A helical minibinder against a monooxygenase family protein

The surface covered by the binder lay along a helical stretch of the target and a neighbouring strand, with hydrophobic side chains in the middle and mostly acidic ones around the rim. The target was an antibiotic biosynthesis monooxygenase family protein from Pseudonocardiaceae, and the binder a 71-residue design that met it with two helices. Nothing was measured in the laboratory: all structures and changes in binding described here were predicted by computation.

Target sequence: MIVLVNKMTVLGSAETYERLYERAGRYMEEQPGLIRYQLARSQKQPDVYFNVAEWETAEAFEQAARGERFAELLADLTGLVESDQDVYQVVFEGAPTSGE

Starting binder sequence: SVRATYFAMLRGIFAIERSMEKEIANASGGERKALKKKFAETVVKSYDELLQFLQENLEQYMKEKAEEEAQ

Each variant carried one mutation in the binder and was compared with the parent, the best design up to that point.

The series began with Arg18 to Val, in the binder's first helix. The arginine rested against Ser83 of the target strand and formed a salt bridge with its neighbour Asp84. Predicted binding was far weaker, and the variant could not be placed on the target with confidence. Valine is short and uncharged, so loss of the salt bridge was a likely cause.

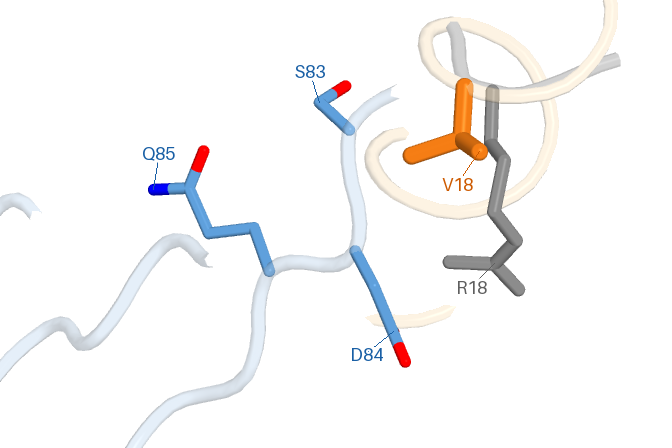
Arg18 to Val, overlaid on the parent's pose near target Ser83, Asp84 and Gln85, with the old side chain gray, the new one orange and target residues blue. In every panel, a dashed line is a polar contact in that particular model; the text counts only contacts that most of the models share.

In the second helix, Tyr61 to Asn replaced a ring that lay against the target's Glu59 and hydrogen-bonded to it. Predicted affinity fell sharply. The asparagine made no lasting contact, and the salt bridge from binder Lys65 to Glu59 was among the other interactions lost. Tyrosine probably supplied a reach and a packing surface that the small amide lacked.

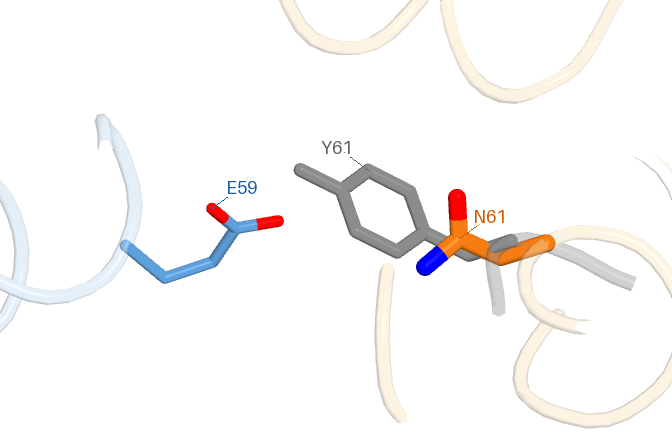
Tyr61 to Asn beside target Glu59.

Leu51 to Arg altered a second-helix residue that packed against target Glu62 and Arg66, with a backbone hydrogen bond to the former. The result was much weaker predicted binding. No reliable pose emerged to explain it, although the bulky guanidinium group may have fitted poorly beside the target's own arginine.

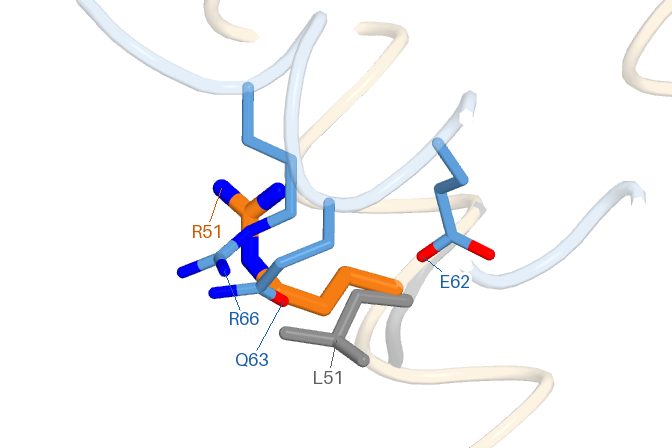
Leu51 to Arg, overlaid on the parent's pose near target Glu62, Gln63 and Arg66.

Arg18 to Ile returned to the side chain that touched target Ser83 and paired with Asp84. Predicted affinity dropped steeply, and the binder's position was uncertain. Isoleucine offers more hydrophobic surface than valine, yet both fared badly, suggesting that this polar part of the strand called for arginine's length and charge.

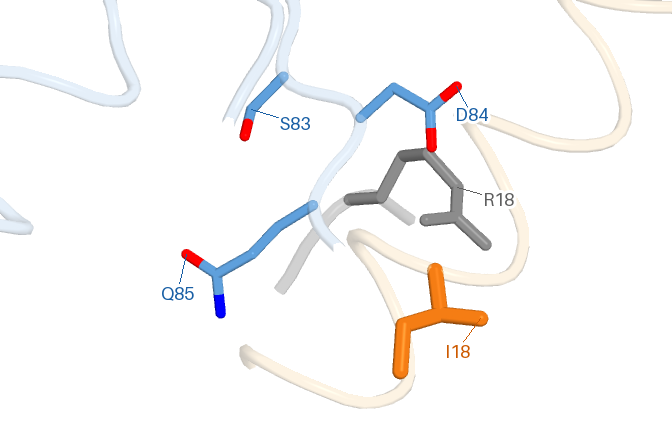
Arg18 to Ile near target Ser83, Asp84 and Gln85.

Ser19 to Asp changed a first-helix residue that had no persistent contact with the target. Predicted binding was stronger, and this variant became the parent. The aspartate also stayed clear of the target, while binder Lys36 gained a hydrogen bond to target Thr78. Any benefit was presumably indirect, and the contacts did not show how it arose.

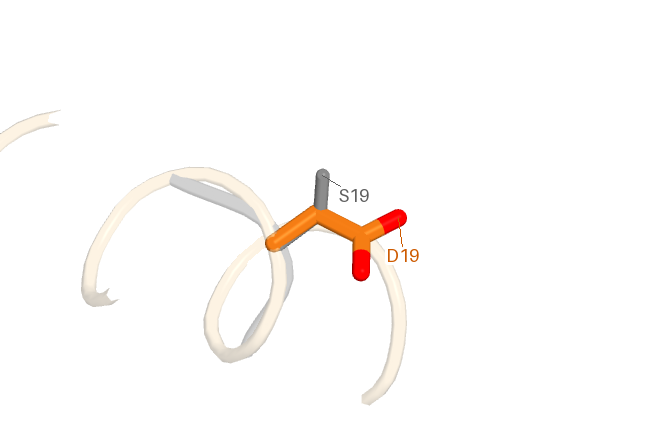
Ser19 to Asp, with no target residue close enough to be drawn.

Near the start of the first helix, Phe7 to Met exchanged a ring that lay on the target's Ala58 and Val87. A large fall in predicted affinity followed. Methionine kept the contact with Ala58 but not with Val87, and binder Lys36 lost hydrogen bonds to target Ala75 and Thr78. A flexible chain seemed less able than a broad ring to span the gap between the target's helix and strand.

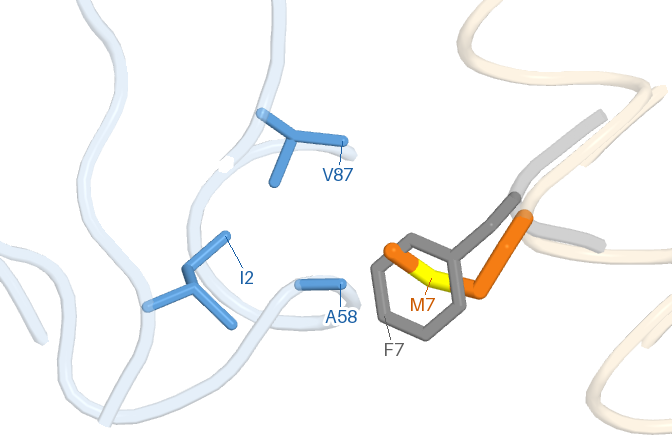
Phe7 to Met among target Ile2, Ala58 and Val87.

One turn along, Arg11 to Tyr replaced a side chain that only grazed target Asp86 and Val87. Predicted binding was far weaker, and the complex had no dependable arrangement. The arginine's sparse contacts did not account for so large an effect, though its charge may have complemented the acidic strand from a distance.

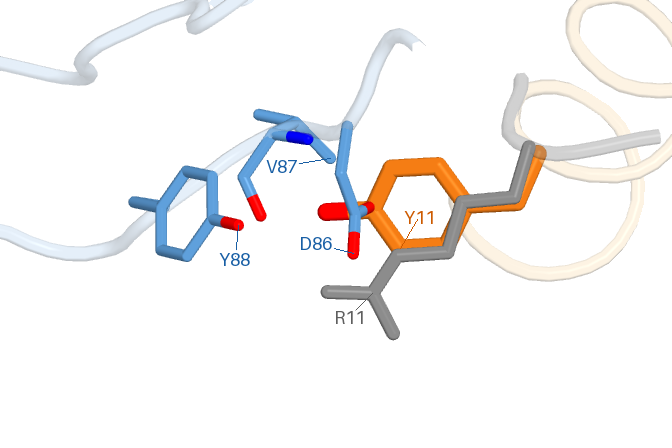
Arg11 to Tyr, overlaid on the parent's pose near target Asp86, Val87 and Tyr88.

Leu54 to Trp enlarged a second-helix residue that, in this parent, just brushed target Glu59 and Glu62. Predicted affinity fell a long way. The tryptophan did pack against Glu59 and hydrogen-bond to it, but binder Lys65 lost its salt bridge to that glutamate, and binder Lys36 its hydrogen bonds to target Thr78. The rigid ring may have made its own contacts at the expense of better ones.

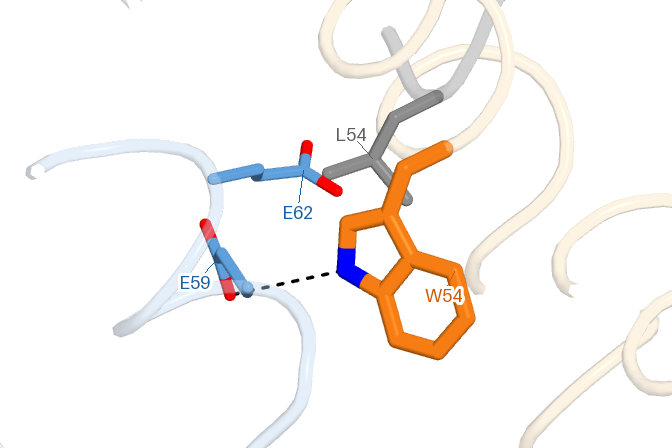
Leu54 to Trp beside target Glu59 and Glu62.

Arg11 to Asn put a small polar group in place of the arginine that skimmed target Asp86 and Val87. This made predicted binding much weaker. Asparagine touched the same residues just as lightly, while binder Lys36 lost hydrogen bonds to target Ala75 and Thr78. Since a large and a small neutral replacement had both been costly, the missing positive charge was the simplest interpretation.

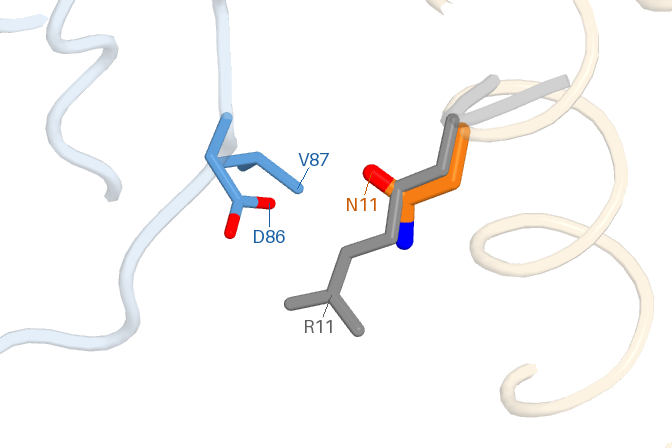
Arg11 to Asn beside target Asp86 and Val87.

Toward the end of the first helix, Ala25 to Val enlarged a side chain that scarcely reached the target's loop residues Leu11 and Gly79. Predicted affinity rose, and the mutation joined Asp19 in the parent. Valine packed against both residues, and binder Lys36 now also lay against target Thr78. The added methyl groups probably filled a small nonpolar gap at this end of the interface.

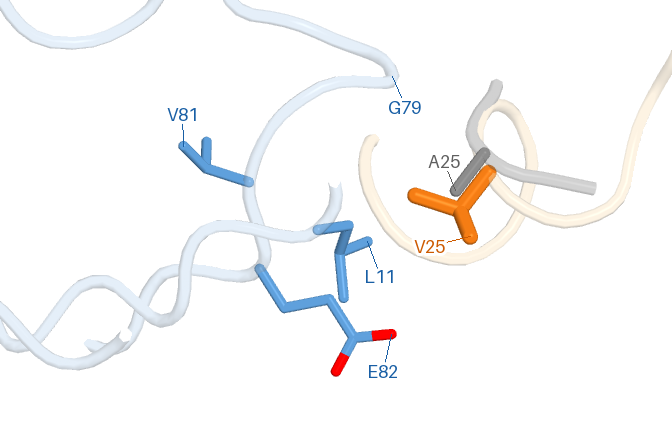
Ala25 to Val near target Leu11, Gly79, Val81 and Glu82.

Leu54 to Arg revisited the leucine lying at the fringe of target Glu59 and Glu62. Stronger binding was predicted, and this mutation too was carried forward. The arginine packed along Glu59 and formed a salt bridge with Glu62, while binder Arg3 regained a salt bridge to Glu59 seen in the starting design. Set against the tryptophan result, this suggested that the acidic patch suited a flexible cation better than aromatic bulk.

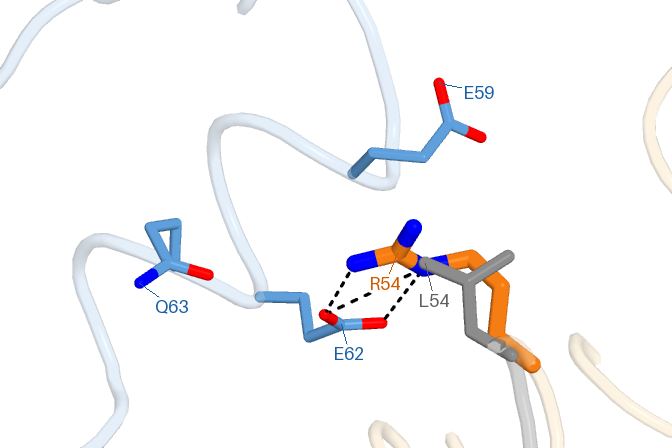
Leu54 to Arg near target Glu59, Glu62 and Gln63.

Tyr61 to Glu removed the ring that packed on target Glu59 and shared a hydrogen bond with it. Predicted binding was weaker. The new carboxylate sat close to the like-charged Glu59, and the salt bridge from binder Lys65 again disappeared. Repulsion probably contributed, but neutral asparagine had also been unfavorable, so the loss of the tyrosine itself appeared to matter.

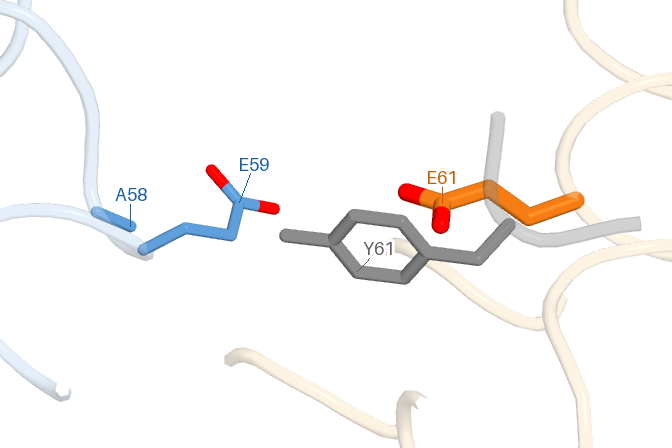
Tyr61 to Glu near target Ala58 and Glu59.

Tyr47 to Phe took the hydroxyl from a second-helix ring seated on target Phe61, Ala65 and Arg66. Predicted affinity was essentially unchanged, and the parent was retained. Phenylalanine packed against the same residues, implying that the ring did the work and the hydroxyl added little.

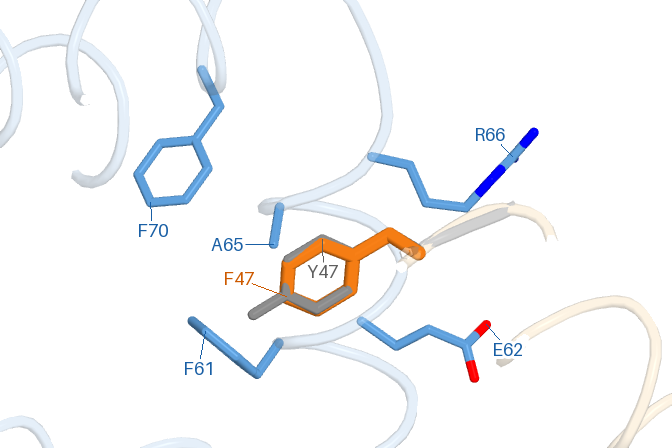
Tyr47 to Phe among target Phe61, Glu62, Ala65, Arg66 and Phe70.

Ala40 to Phe placed a large ring where a methyl group of the second helix had touched target Ala71. Predicted binding stayed about level, so the mutation was not kept. The ring spread across target Glu68, Ala71 and Glu72, while binder Lys36 stopped packing on target Thr78. There was evidently room, but covering charged side chains probably offered little hydrophobic reward.

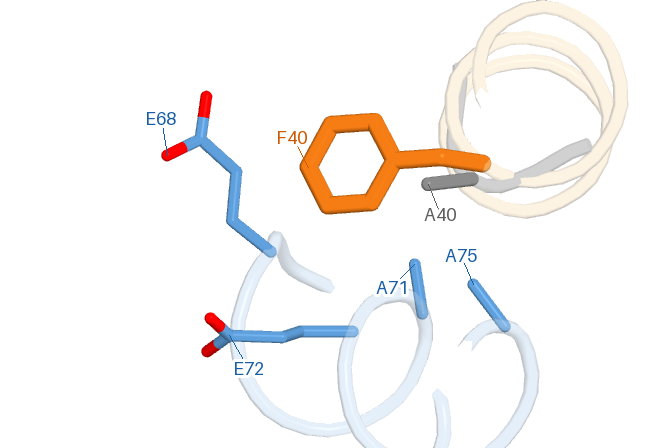
Ala40 to Phe near target Glu68, Ala71, Glu72 and Ala75.

A turn further on, Val44 to Ile lengthened a side chain that leaned on target Glu68. There was no appreciable change in predicted affinity, and the parent stood. Isoleucine reached target Gly67 and Ala71 as well, but these additions were perhaps too shallow to count.

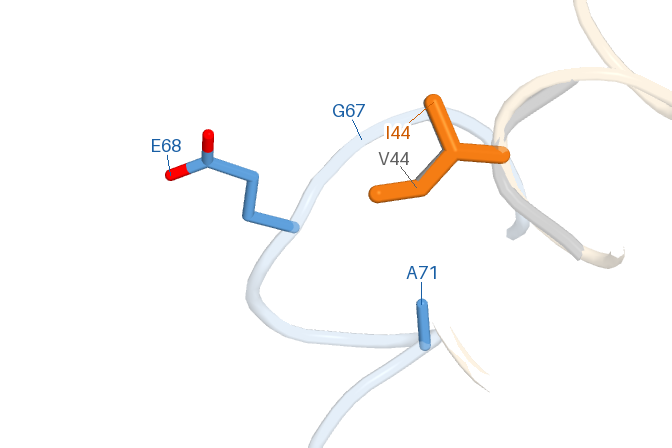
Val44 to Ile beside target Gly67, Glu68 and Ala71.

Leu51 to Lys introduced a charge where leucine lay between target Glu62 and Arg66. Predicted binding was comparable to the parent's, and leucine was kept. Lysine packed against both residues, with its charge near that of Arg66; attraction to Glu62 may have offset the repulsion. Positive charge alone therefore seemed unable to explain the earlier arginine result, although that variant had a different parent.

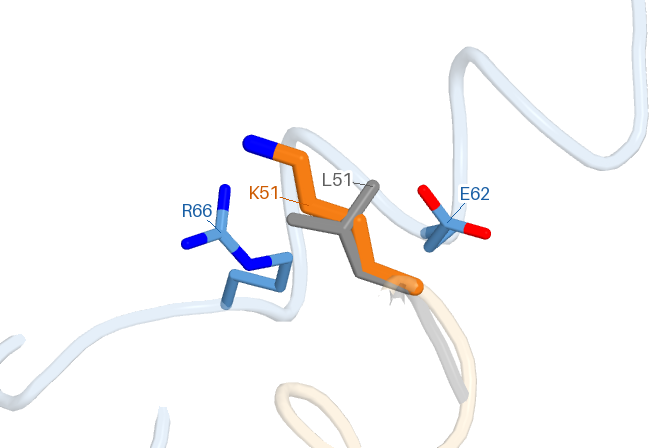
Leu51 to Lys beside target Glu62 and Arg66.

Tyr47 to Asp substituted a short acid for the ring on target Phe61, Ala65 and Arg66. Predicted affinity fell heavily, and no trustworthy pose was found. Aspartate would have removed the packing that phenylalanine preserved and brought a charge to a largely nonpolar spot, which probably outweighed any attraction to Arg66.

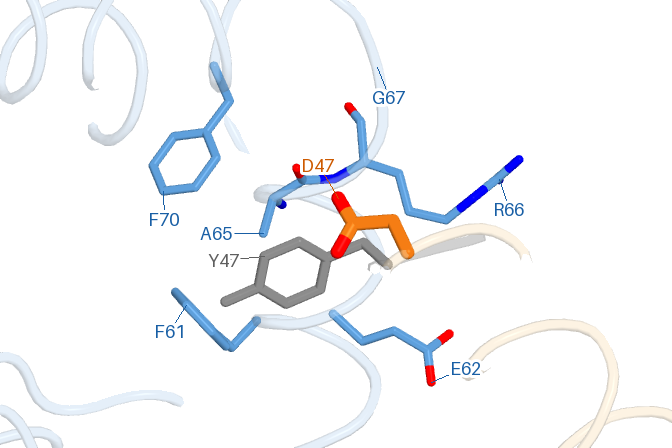
Tyr47 to Asp, overlaid on the parent's pose near target Phe61, Ala65, Arg66 and Phe70.

The best design overall combined Ser19 to Asp, Ala25 to Val and Leu54 to Arg. Its predicted binding was far stronger than that of the starting design, and its interface was modelled with confidence.

Final binder sequence: SVRATYFAMLRGIFAIERDMEKEIVNASGGERKALKKKFAETVVKSYDELLQFRQENLEQYMKEKAEEEAQ

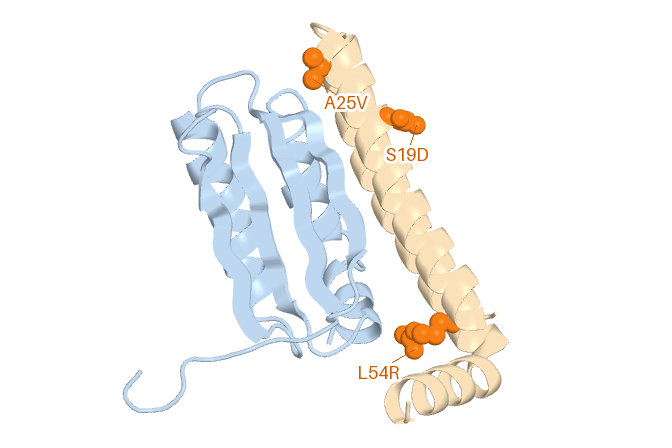
The final complex, with the target pale blue, the binder pale orange and the side chains that differ from the start shown as orange spheres.

Taken together, the predictions favored a hydrophobic centre with aromatic rings at binder positions 7 and 47: phenylalanine across target Ala58 and Val87, and tyrosine or phenylalanine against target Phe61 and Ala65. Binder Leu10, Phe14 and Phe39 extended this packing but were never varied. At one end, valine was preferred to alanine at position 25, against target Leu11 and Gly79.

Around the acidic rim, the predictions favored long side chains that were positively charged or could donate hydrogen bonds. Binder Arg18 paired with target Asp84, Arg11 lay near target Asp86, and Arg54 paired with target Glu62, while Arg3, Tyr61 and Lys65 converged on target Glu59. Aspartate was favored at binder position 19 for reasons that remained unclear.

The changes to avoid, by the same predictions, were neutral replacements for binder Arg11 or Arg18, loss of the rings at 7, 47 or 61, tryptophan at 54 and arginine at 51. Extra bulk at 40 and 44 was tolerated without predicted gain. Added contact seemed to help where it matched the local chemistry of the target and left the surrounding salt bridges and hydrogen bonds intact.